Substitutions in a nanobody directed at an alphaproteobacterial helix-turn-helix protein

The starting design is a 125-residue nanobody (VHH) modelled against a mainly helical surface of a helix-turn-helix domain-containing protein from Alphaproteobacteria. All structures here are computed, and every gain, loss or preservation of binding is assessed by calculation rather than by experiment. Residues are numbered sequentially along each chain, not by an antibody scheme.

Target sequence: MSTYLTQREAAEALRLSERTLERHRLTGTGPRFVKAGRRVLYRPADIEAWAEANTYASTSESKEVANG

Starting nanobody: QVQLVESGGGSVQAGGSLRLSCAASGSTLKPILMGWFRQAPGKEREGVAALYPLLGSKYYANSVKGRFTVSLDNAKNTVYLQMNSLKPEDTALYYCAAAESWSRRRLRPEAYDYWGQGTQVTVSA

The predicted pose of the binder on its target:
């Protein structure tokens, strides 16, 4: 069982590059995260919450793109 | 362009077990969300279990918690539904479904984009 994802795993799940996910973290616009020393970890629930909020936050713009 | 093929249905006596499989193909990316649904004659389709394949998060209807387990074989792009302690009320046509978007309504049919043809599960007393 894994209750945390690495940055690489989280980026893969969100279909983002690690660099993009890191920028979101630095600008405060990404999923909540946990620091364990130098490591950045993500809880699946925090990734879900962020992804769900961002999916609905751009409803008008996403209507122009197939499957948003 | 995801194609879903269910298998593993059949007849079993109450208390028995079955394992359903759902093979996903037609895309190089895993679906964001996968789910199992069922529909008994004369009833509405209801959500049974859901899984976020890349996160490992799993969700179950209250009626099946503790008896059913959803899992993923990453190598085969196959989702399983292990059904234990089966009851006659579990008799239904079981569907696999997939979505390419995130949803808090994981056990609702409208959250899903692609559907399999279904596999019959019959549980006799």
């Amino acid at each position: 069982m894994s209750t945390y994802l690495t940055q690489r795993e989280a980026a893969e799940a969100l279909r983002l590059s690690e660099r993009t996910l890191e920028r979101h973290r630095l600008t405060g616009t990404g999923p909540r995260f946990v620091k364990a020393g130098r490591r950045v970890l993500y809880r699946p629930a925090d990734i879900e919450a962020w992804a769900e909020a961002n999916t609905y936050a751009s409803t008008s713009e996403s209507k122009e793109v197939a499957n948003g | 362009q995801v194609q879903l093929v269910e298998s593993g249905g059949g007849s079993v006596q109450a208390g028995g077990s079955l394992r359903l499989s759902c093979a996903a193909s037609g895309s190089t990316l895993k679906p964001i969300l996968m789910g199992w649904f069922r529909q008994a004659p004369g009833k509405e389709r209801e959500g049974v279990a859901a899984l976020y394949p890349l996160l490992g998060s799993k969700y179950y209807a209250n009626s099946v918690k503790g008896r059913f387990t959803v899992s993923l074989d990453n190598a085969k792009n196959t989702v399983y539904l292990q059904m234990n302690s089966l009851k006659p009320e579990d008799t239904a046509l079981y569907y696999c479904a997939a979505a390419e978007s995130w949803s808090r309504r994981r056990l609702r049919p409208e959250a899903y984009d692609y559907w399999g043809q279904g596999t019959q599960v019959t549980v006799s007393a």

In the starting model, CDR1 meets the target's loop residue R15 through the backbone of K30 and the side chain of I32. In CDR2, L54 lies against target A13 and L55 against target I47 and E48. Binder S57 and Y59 hydrogen bond to E48, while Y52 rests on E48 and hydrogen bonds to target E52. In CDR3, W102 covers target L14, E48, A51 and E52, R104 leans on E52, and R106 forms salt bridges with E48 and E52. Each design below is made from, and compared with, the best one so far, called the incumbent.

Design 1. Our calculations indicate that S57R favors complex formation with the target. The serine at this CDR2 position offers only a hydrogen bond to target E48. Arginine forms a salt bridge with that glutamate and is long enough to lie along target P44 and A45, while binder L54 gains contact with target E12. The improvement plausibly comes from pairing a positive charge with an acidic helix while covering more of its surface. S57R is carried forward.

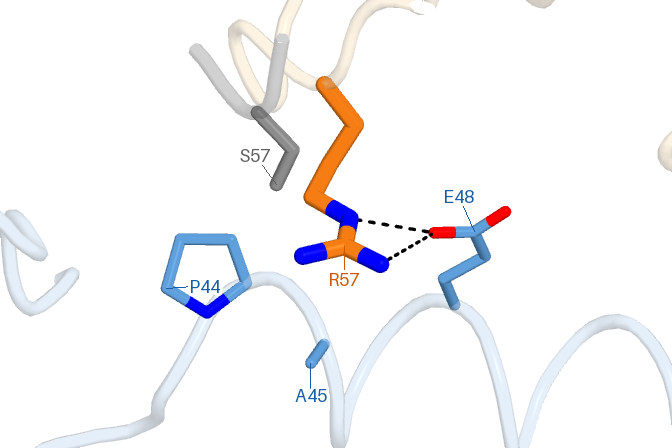
S57R beside target P44, A45 and E48, with the old side chain in gray, the new one in orange and target residues in blue. In every panel, a dashed line is a polar contact in that particular model; the text follows the consensus of the predictions, so the two can differ.

Design 2. The L29R+L54Y variant is predicted to engage the target more strongly than the incumbent does. In CDR2, Y54 keeps the leucine's contacts with target E12 and A13 and adds a hydrogen bond to R15. In CDR1, L29 only grazes R15, whereas R29 lies against it, although this brings like charges together. Binder L55 also picks up target P44. The added contact may outweigh any repulsion, but this design cannot apportion the gain between the substitutions. Both are carried forward.

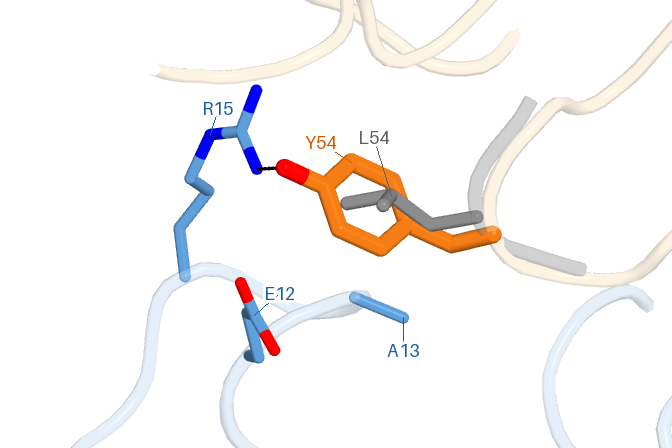
L54Y with target E12, A13 and R15.

Design 3. R57N, applied to the incumbent, yields a looser predicted binder. Asparagine hydrogen bonds to target E48, much as the original serine does, but gives up the salt bridge and the contacts with P44 and A45. The hydrogen bond from binder Y54 to target R15 also disappears. Together with design 1, this suggests that a short neutral side chain cannot match the charge and reach of arginine here. R57 stays.

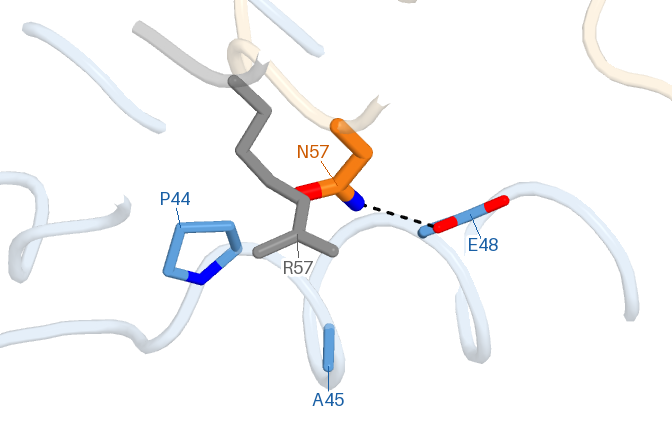
R57N with target P44, A45 and E48.

Design 4. The calculations indicate that I32S strongly disfavors complex formation. In the incumbent, this CDR1 isoleucine rests against target R15, whose long side chain offers a partly nonpolar surface. The serine variant cannot be placed reliably on the target, so its contacts are unknown. A small polar residue may remove support for R15 or for the neighboring binder loops. I32 is retained.

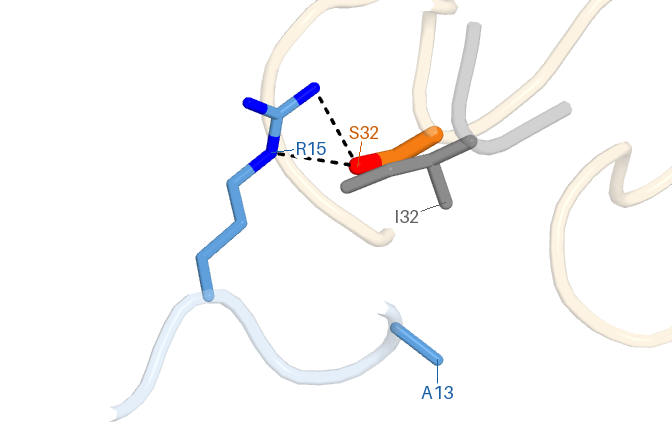
I32S with target A13 and R15.

Design 5. The W102Y variant engages the target more strongly than the incumbent in the model. The CDR3 tryptophan lies against target L14, E48 and A51. Tyrosine keeps A51, trades the other contacts for A13 and hydrogen bonds to the A13 backbone, while its own backbone hydrogen bonds to target T55. The narrower ring with a terminal hydroxyl appears to suit this spot, where it can reach a main-chain partner as well as small nonpolar side chains. W102Y joins the incumbent.

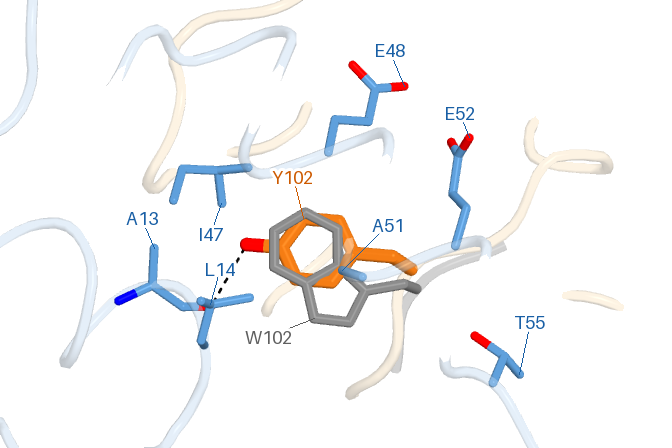
W102Y among target A13, L14, E48, A51, E52 and T55.

Design 6. Y59H yields a binder predicted to be about equivalent to the incumbent. Histidine preserves the hydrogen bond from this CDR2 position to target E48, though not the tyrosine's packing against it. Elsewhere, binder Y102 gains contact with target E52, Y54 loses its hydrogen bond to R15, and L55 loses P44. A smaller ring that can still donate a hydrogen bond seems sufficient. With no clear advantage to the substitution, Y59 stays.

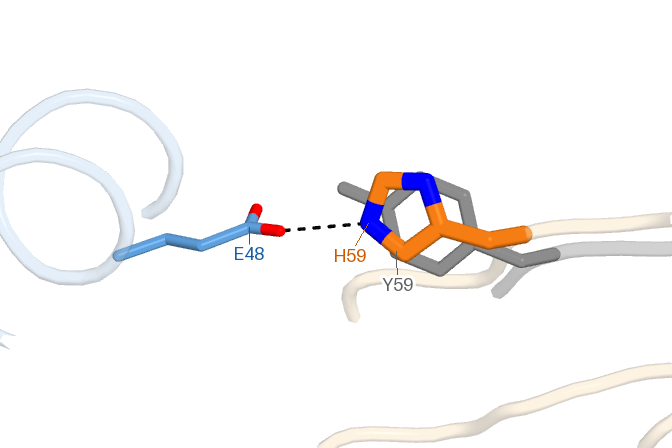
Y59H with target E48.

Design 7. By our calculations, Y52A greatly disfavors complex formation. The CDR2 tyrosine spans the target's acidic patch, resting on E48 and hydrogen bonding to E52, whereas alanine makes no persistent contact. The binder shifts on the target, and CDR3 loses both the Y102 backbone bond to T55 and the packing of R104 against E52. These more distant losses suggest that Y52 helps set the position of the whole nanobody. The substitution is discarded.

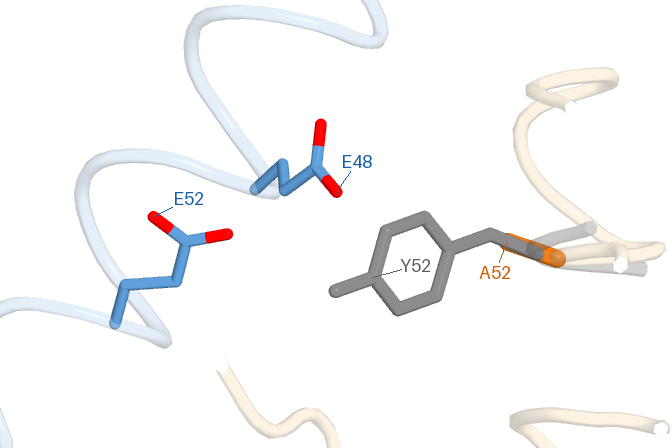
Y52A with target E48 and E52.

Design 8. The Y59I variant is expected to engage the target far less strongly than the incumbent. Isoleucine has no polar group to offer target E48 and maintains no contact with the target. The nearby binder residue R57 also comes away from P44 and A45. Since histidine is tolerated here, the likely cause is loss of the hydrogen bond, perhaps compounded by a branched side chain sitting poorly where a flat ring fits. Y59 is kept.

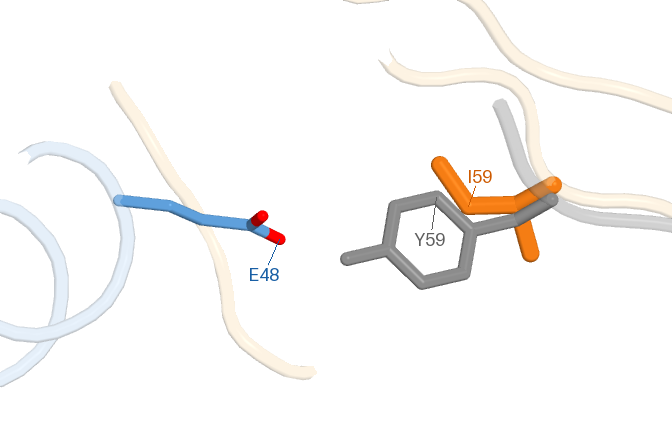
Y59I with target E48.

Design 9. L55Y gives a much looser binder in the prediction. The CDR2 leucine nestles against target P44, I47 and the side chain of E48, a compact and largely nonpolar seat. No dependable arrangement of the complex emerges with tyrosine. Its longer, rigid ring and hydroxyl may not fit this space, although no reliable contacts are available to confirm that. L55 remains.

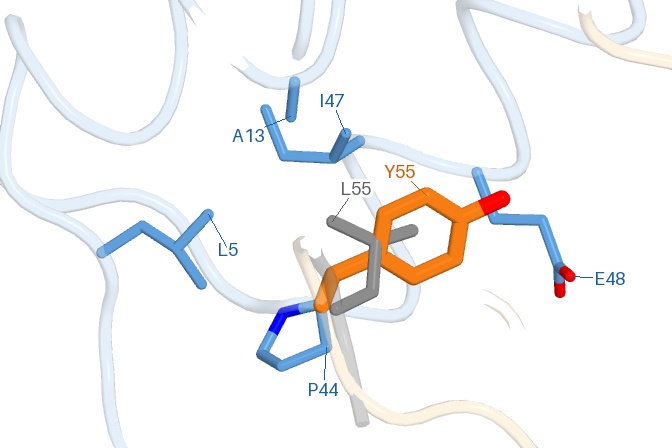
L55Y among target L5, A13, P44, I47 and E48.

Design 10. The calculations indicate that Y102N+S103P strongly disfavors complex formation. N102 retains contact with target A51 and the backbone hydrogen bond to T55, but loses both the packing and the hydrogen bond at A13. The adjacent CDR3 residue is marginal either way, with serine brushing target E52 and proline brushing T55. Asparagine may be too short to span the site, and proline may constrain the loop unfavorably, but these effects cannot be separated. Neither substitution is kept.

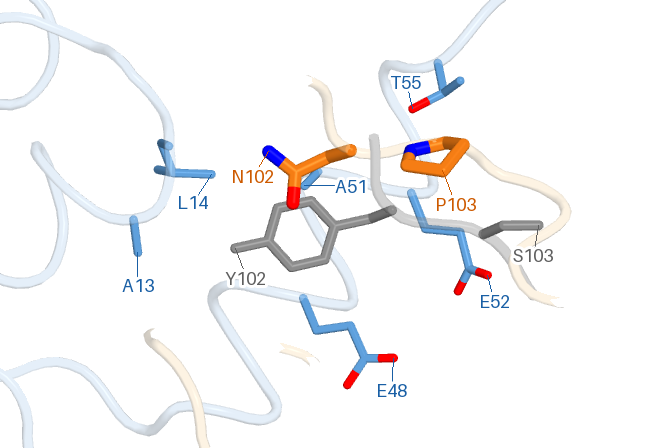
Y102N+S103P with target A13, L14, E48, A51, E52 and T55.

Design 11. The I32F variant is modelled as engaging the target far less strongly than the incumbent. The nanobody adopts a different pose, in which F32 leaves target R15 and lies against L5, A13, P44, I47 and E48. This includes the surface that binder L55 occupies in the incumbent, so the new contacts come at the expense of the existing arrangement. With serine also disfavored, position 32 seems to need a nonpolar side chain of moderate size. I32 stays.

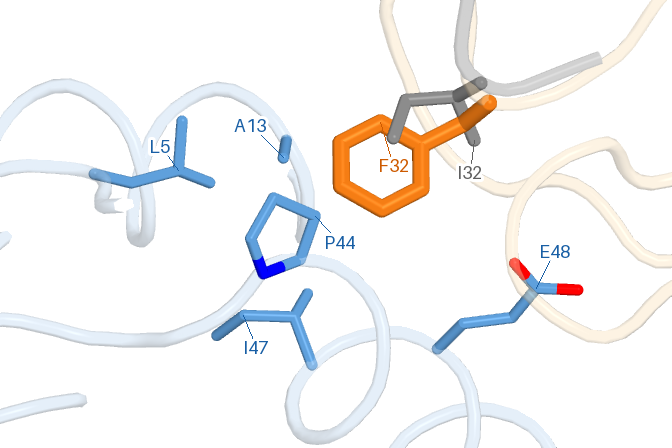
I32F with target L5, A13, P44, I47 and E48, the incumbent being superposed on the variant's pose.

Design 12. Y54L, which restores the starting residue, yields a binder computed to be roughly equivalent to the incumbent. Leucine keeps contact with target A13 but lacks the tyrosine's contact with E12 and hydrogen bond to R15, while binder Y102 gains contact with E48. That hydrogen bond thus appears dispensable, as design 6 also suggests. L29R may therefore account for the gain in design 2, though W102Y has since changed the background. Y54 is retained.

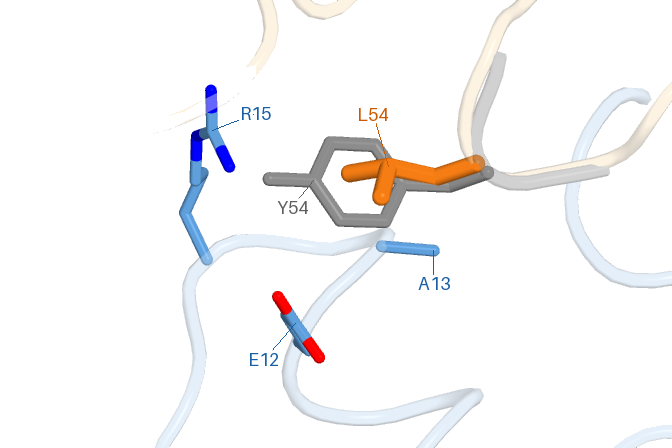
Y54L with target E12, A13 and R15.

Design 13. Our calculations indicate that Y54M+L55R heavily disfavors complex formation. The incumbent's Y54 contacts target E12, A13 and R15, and its L55 contacts P44, I47 and E48, but the variant has no trustworthy placement from which to read new contacts. Position 54 tolerates leucine, whereas position 55 fares badly with tyrosine, so a long charged residue in the nonpolar seat of L55 is the likelier cause. Neither substitution is tested alone, and both are dropped.

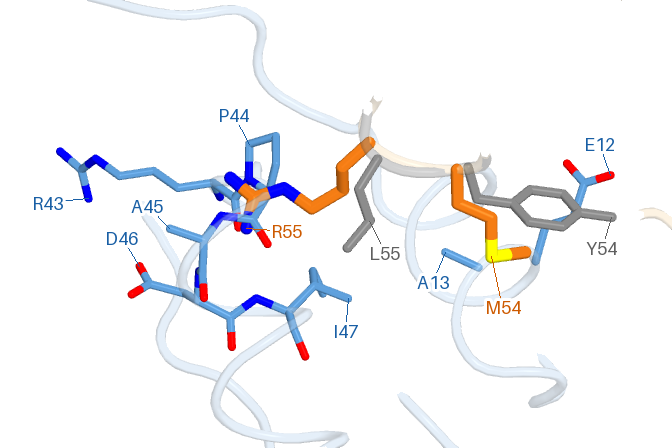
Y54M+L55R, laid onto the incumbent's pose, with target E12, A13, P44, A45 and I47.

Design 14. The Y59E variant is predicted to engage the target less strongly than the incumbent. The tyrosine's hydrogen bond and packing with target E48 are lost, and glutamate forms no lasting contact in their place. A carboxylate is ordinarily unable to donate a hydrogen bond and would be repelled by E48. The penalty is smaller than for uncharged isoleucine, however, so the missing donor explains the series better than repulsion alone does. Y59 stays.

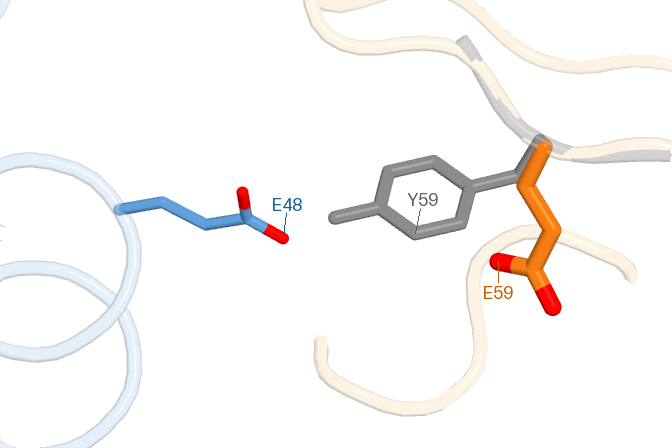
Y59E with target E48.

Design 15. Y52T+Y102F is expected to yield a much looser binder, and its position on the target is left unresolved. Threonine is probably too short to reproduce the reach of Y52 across target E48 and E52. Phenylalanine keeps the ring of Y102 but lacks the hydroxyl needed to bond to the A13 backbone. Given design 7, shortening residue 52 could suffice to explain the result, which leaves the value of that hydroxyl unsettled. Both tyrosines are retained.

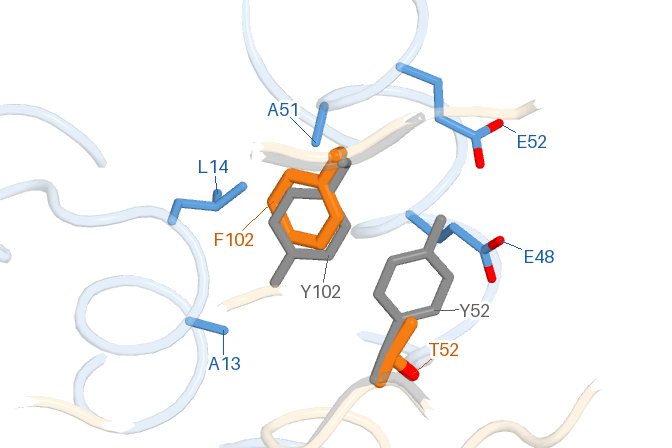
Y52T+Y102F, laid onto the incumbent's pose, with target A13, L14, E48, A51 and E52.

Design 16. The calculations indicate that Y52R+R104Q disfavors complex formation. R52 still lies against target E48 and forms salt bridges with E48 and E52. In CDR3, Q104 keeps contact with E52 but loses the arginine's charge and its hydrogen bond to the E52 backbone. Binder Y102 gains contact with E52, and Y54 loses its bond to R15. The new salt bridges evidently do not offset the other changes, but the cost could lie with loss of the ring at 52, loss of R104, or both. The incumbent is unchanged.

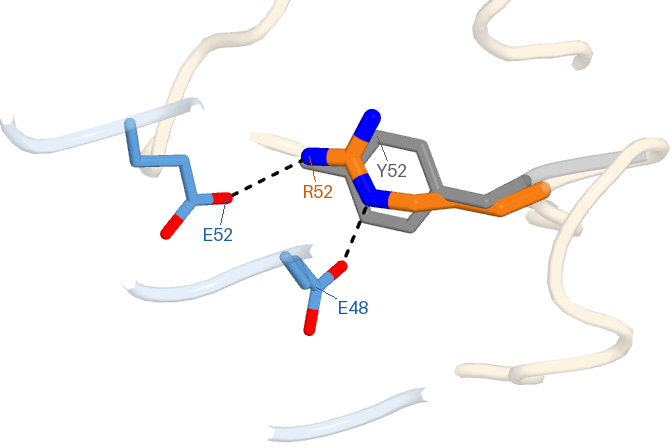
Y52R with target E48 and E52.

The best design overall is design 5, which carries L29R+L54Y+S57R+W102Y. Its predicted binding is far better than that of the starting nanobody, and its interface is modelled with confidence. That interface also includes a salt bridge between binder E100, in CDR3, and target R15.

Final nanobody: QVQLVESGGGSVQAGGSLRLSCAASGSTRKPILMGWFRQAPGKEREGVAALYPYLGRKYYANSVKGRFTVSLDNAKNTVYLQMNSLKPEDTALYYCAAAESYSRRRLRPEAYDYWGQGTQVTVSA

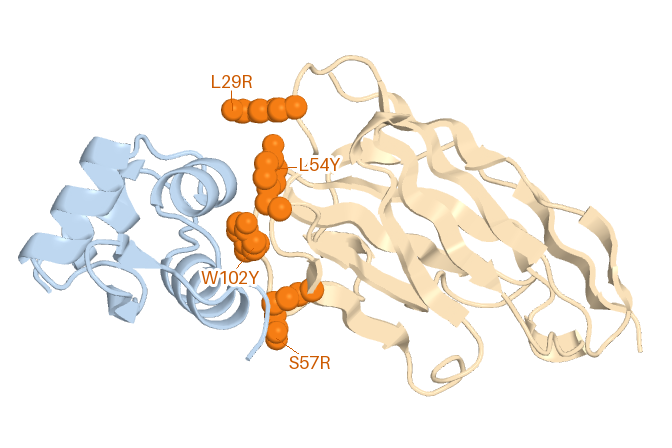
The final complex, with the target in pale blue, the binder in pale orange and the side chains that differ from the start as orange spheres.

The predictions favor a binder that surrounds the target's E48 and E52 with hydrogen bond donors and positive charges. Arginine is preferred at binder position 57, where it also covers target P44 and A45. Position 52 is best served by tyrosine, and position 59 by a ring that can donate a hydrogen bond, either tyrosine or histidine. R104 and R106 complete this patch, although neither is tested in isolation.

Beside the acidic patch, the models favor a close fit over bulk: leucine at binder position 55 against target P44 and I47, isoleucine at 32 against R15, and tyrosine rather than tryptophan at 102, reaching from A51 to the A13 backbone. Position 54 accepts tyrosine or leucine over A13, and arginine at 29 is accommodated despite the like charge of R15. The predictions argue against shortening residue 52, removing the donor at 59, placing a short neutral residue at 57, enlarging residue 55, or making residue 32 either small and polar or aromatic.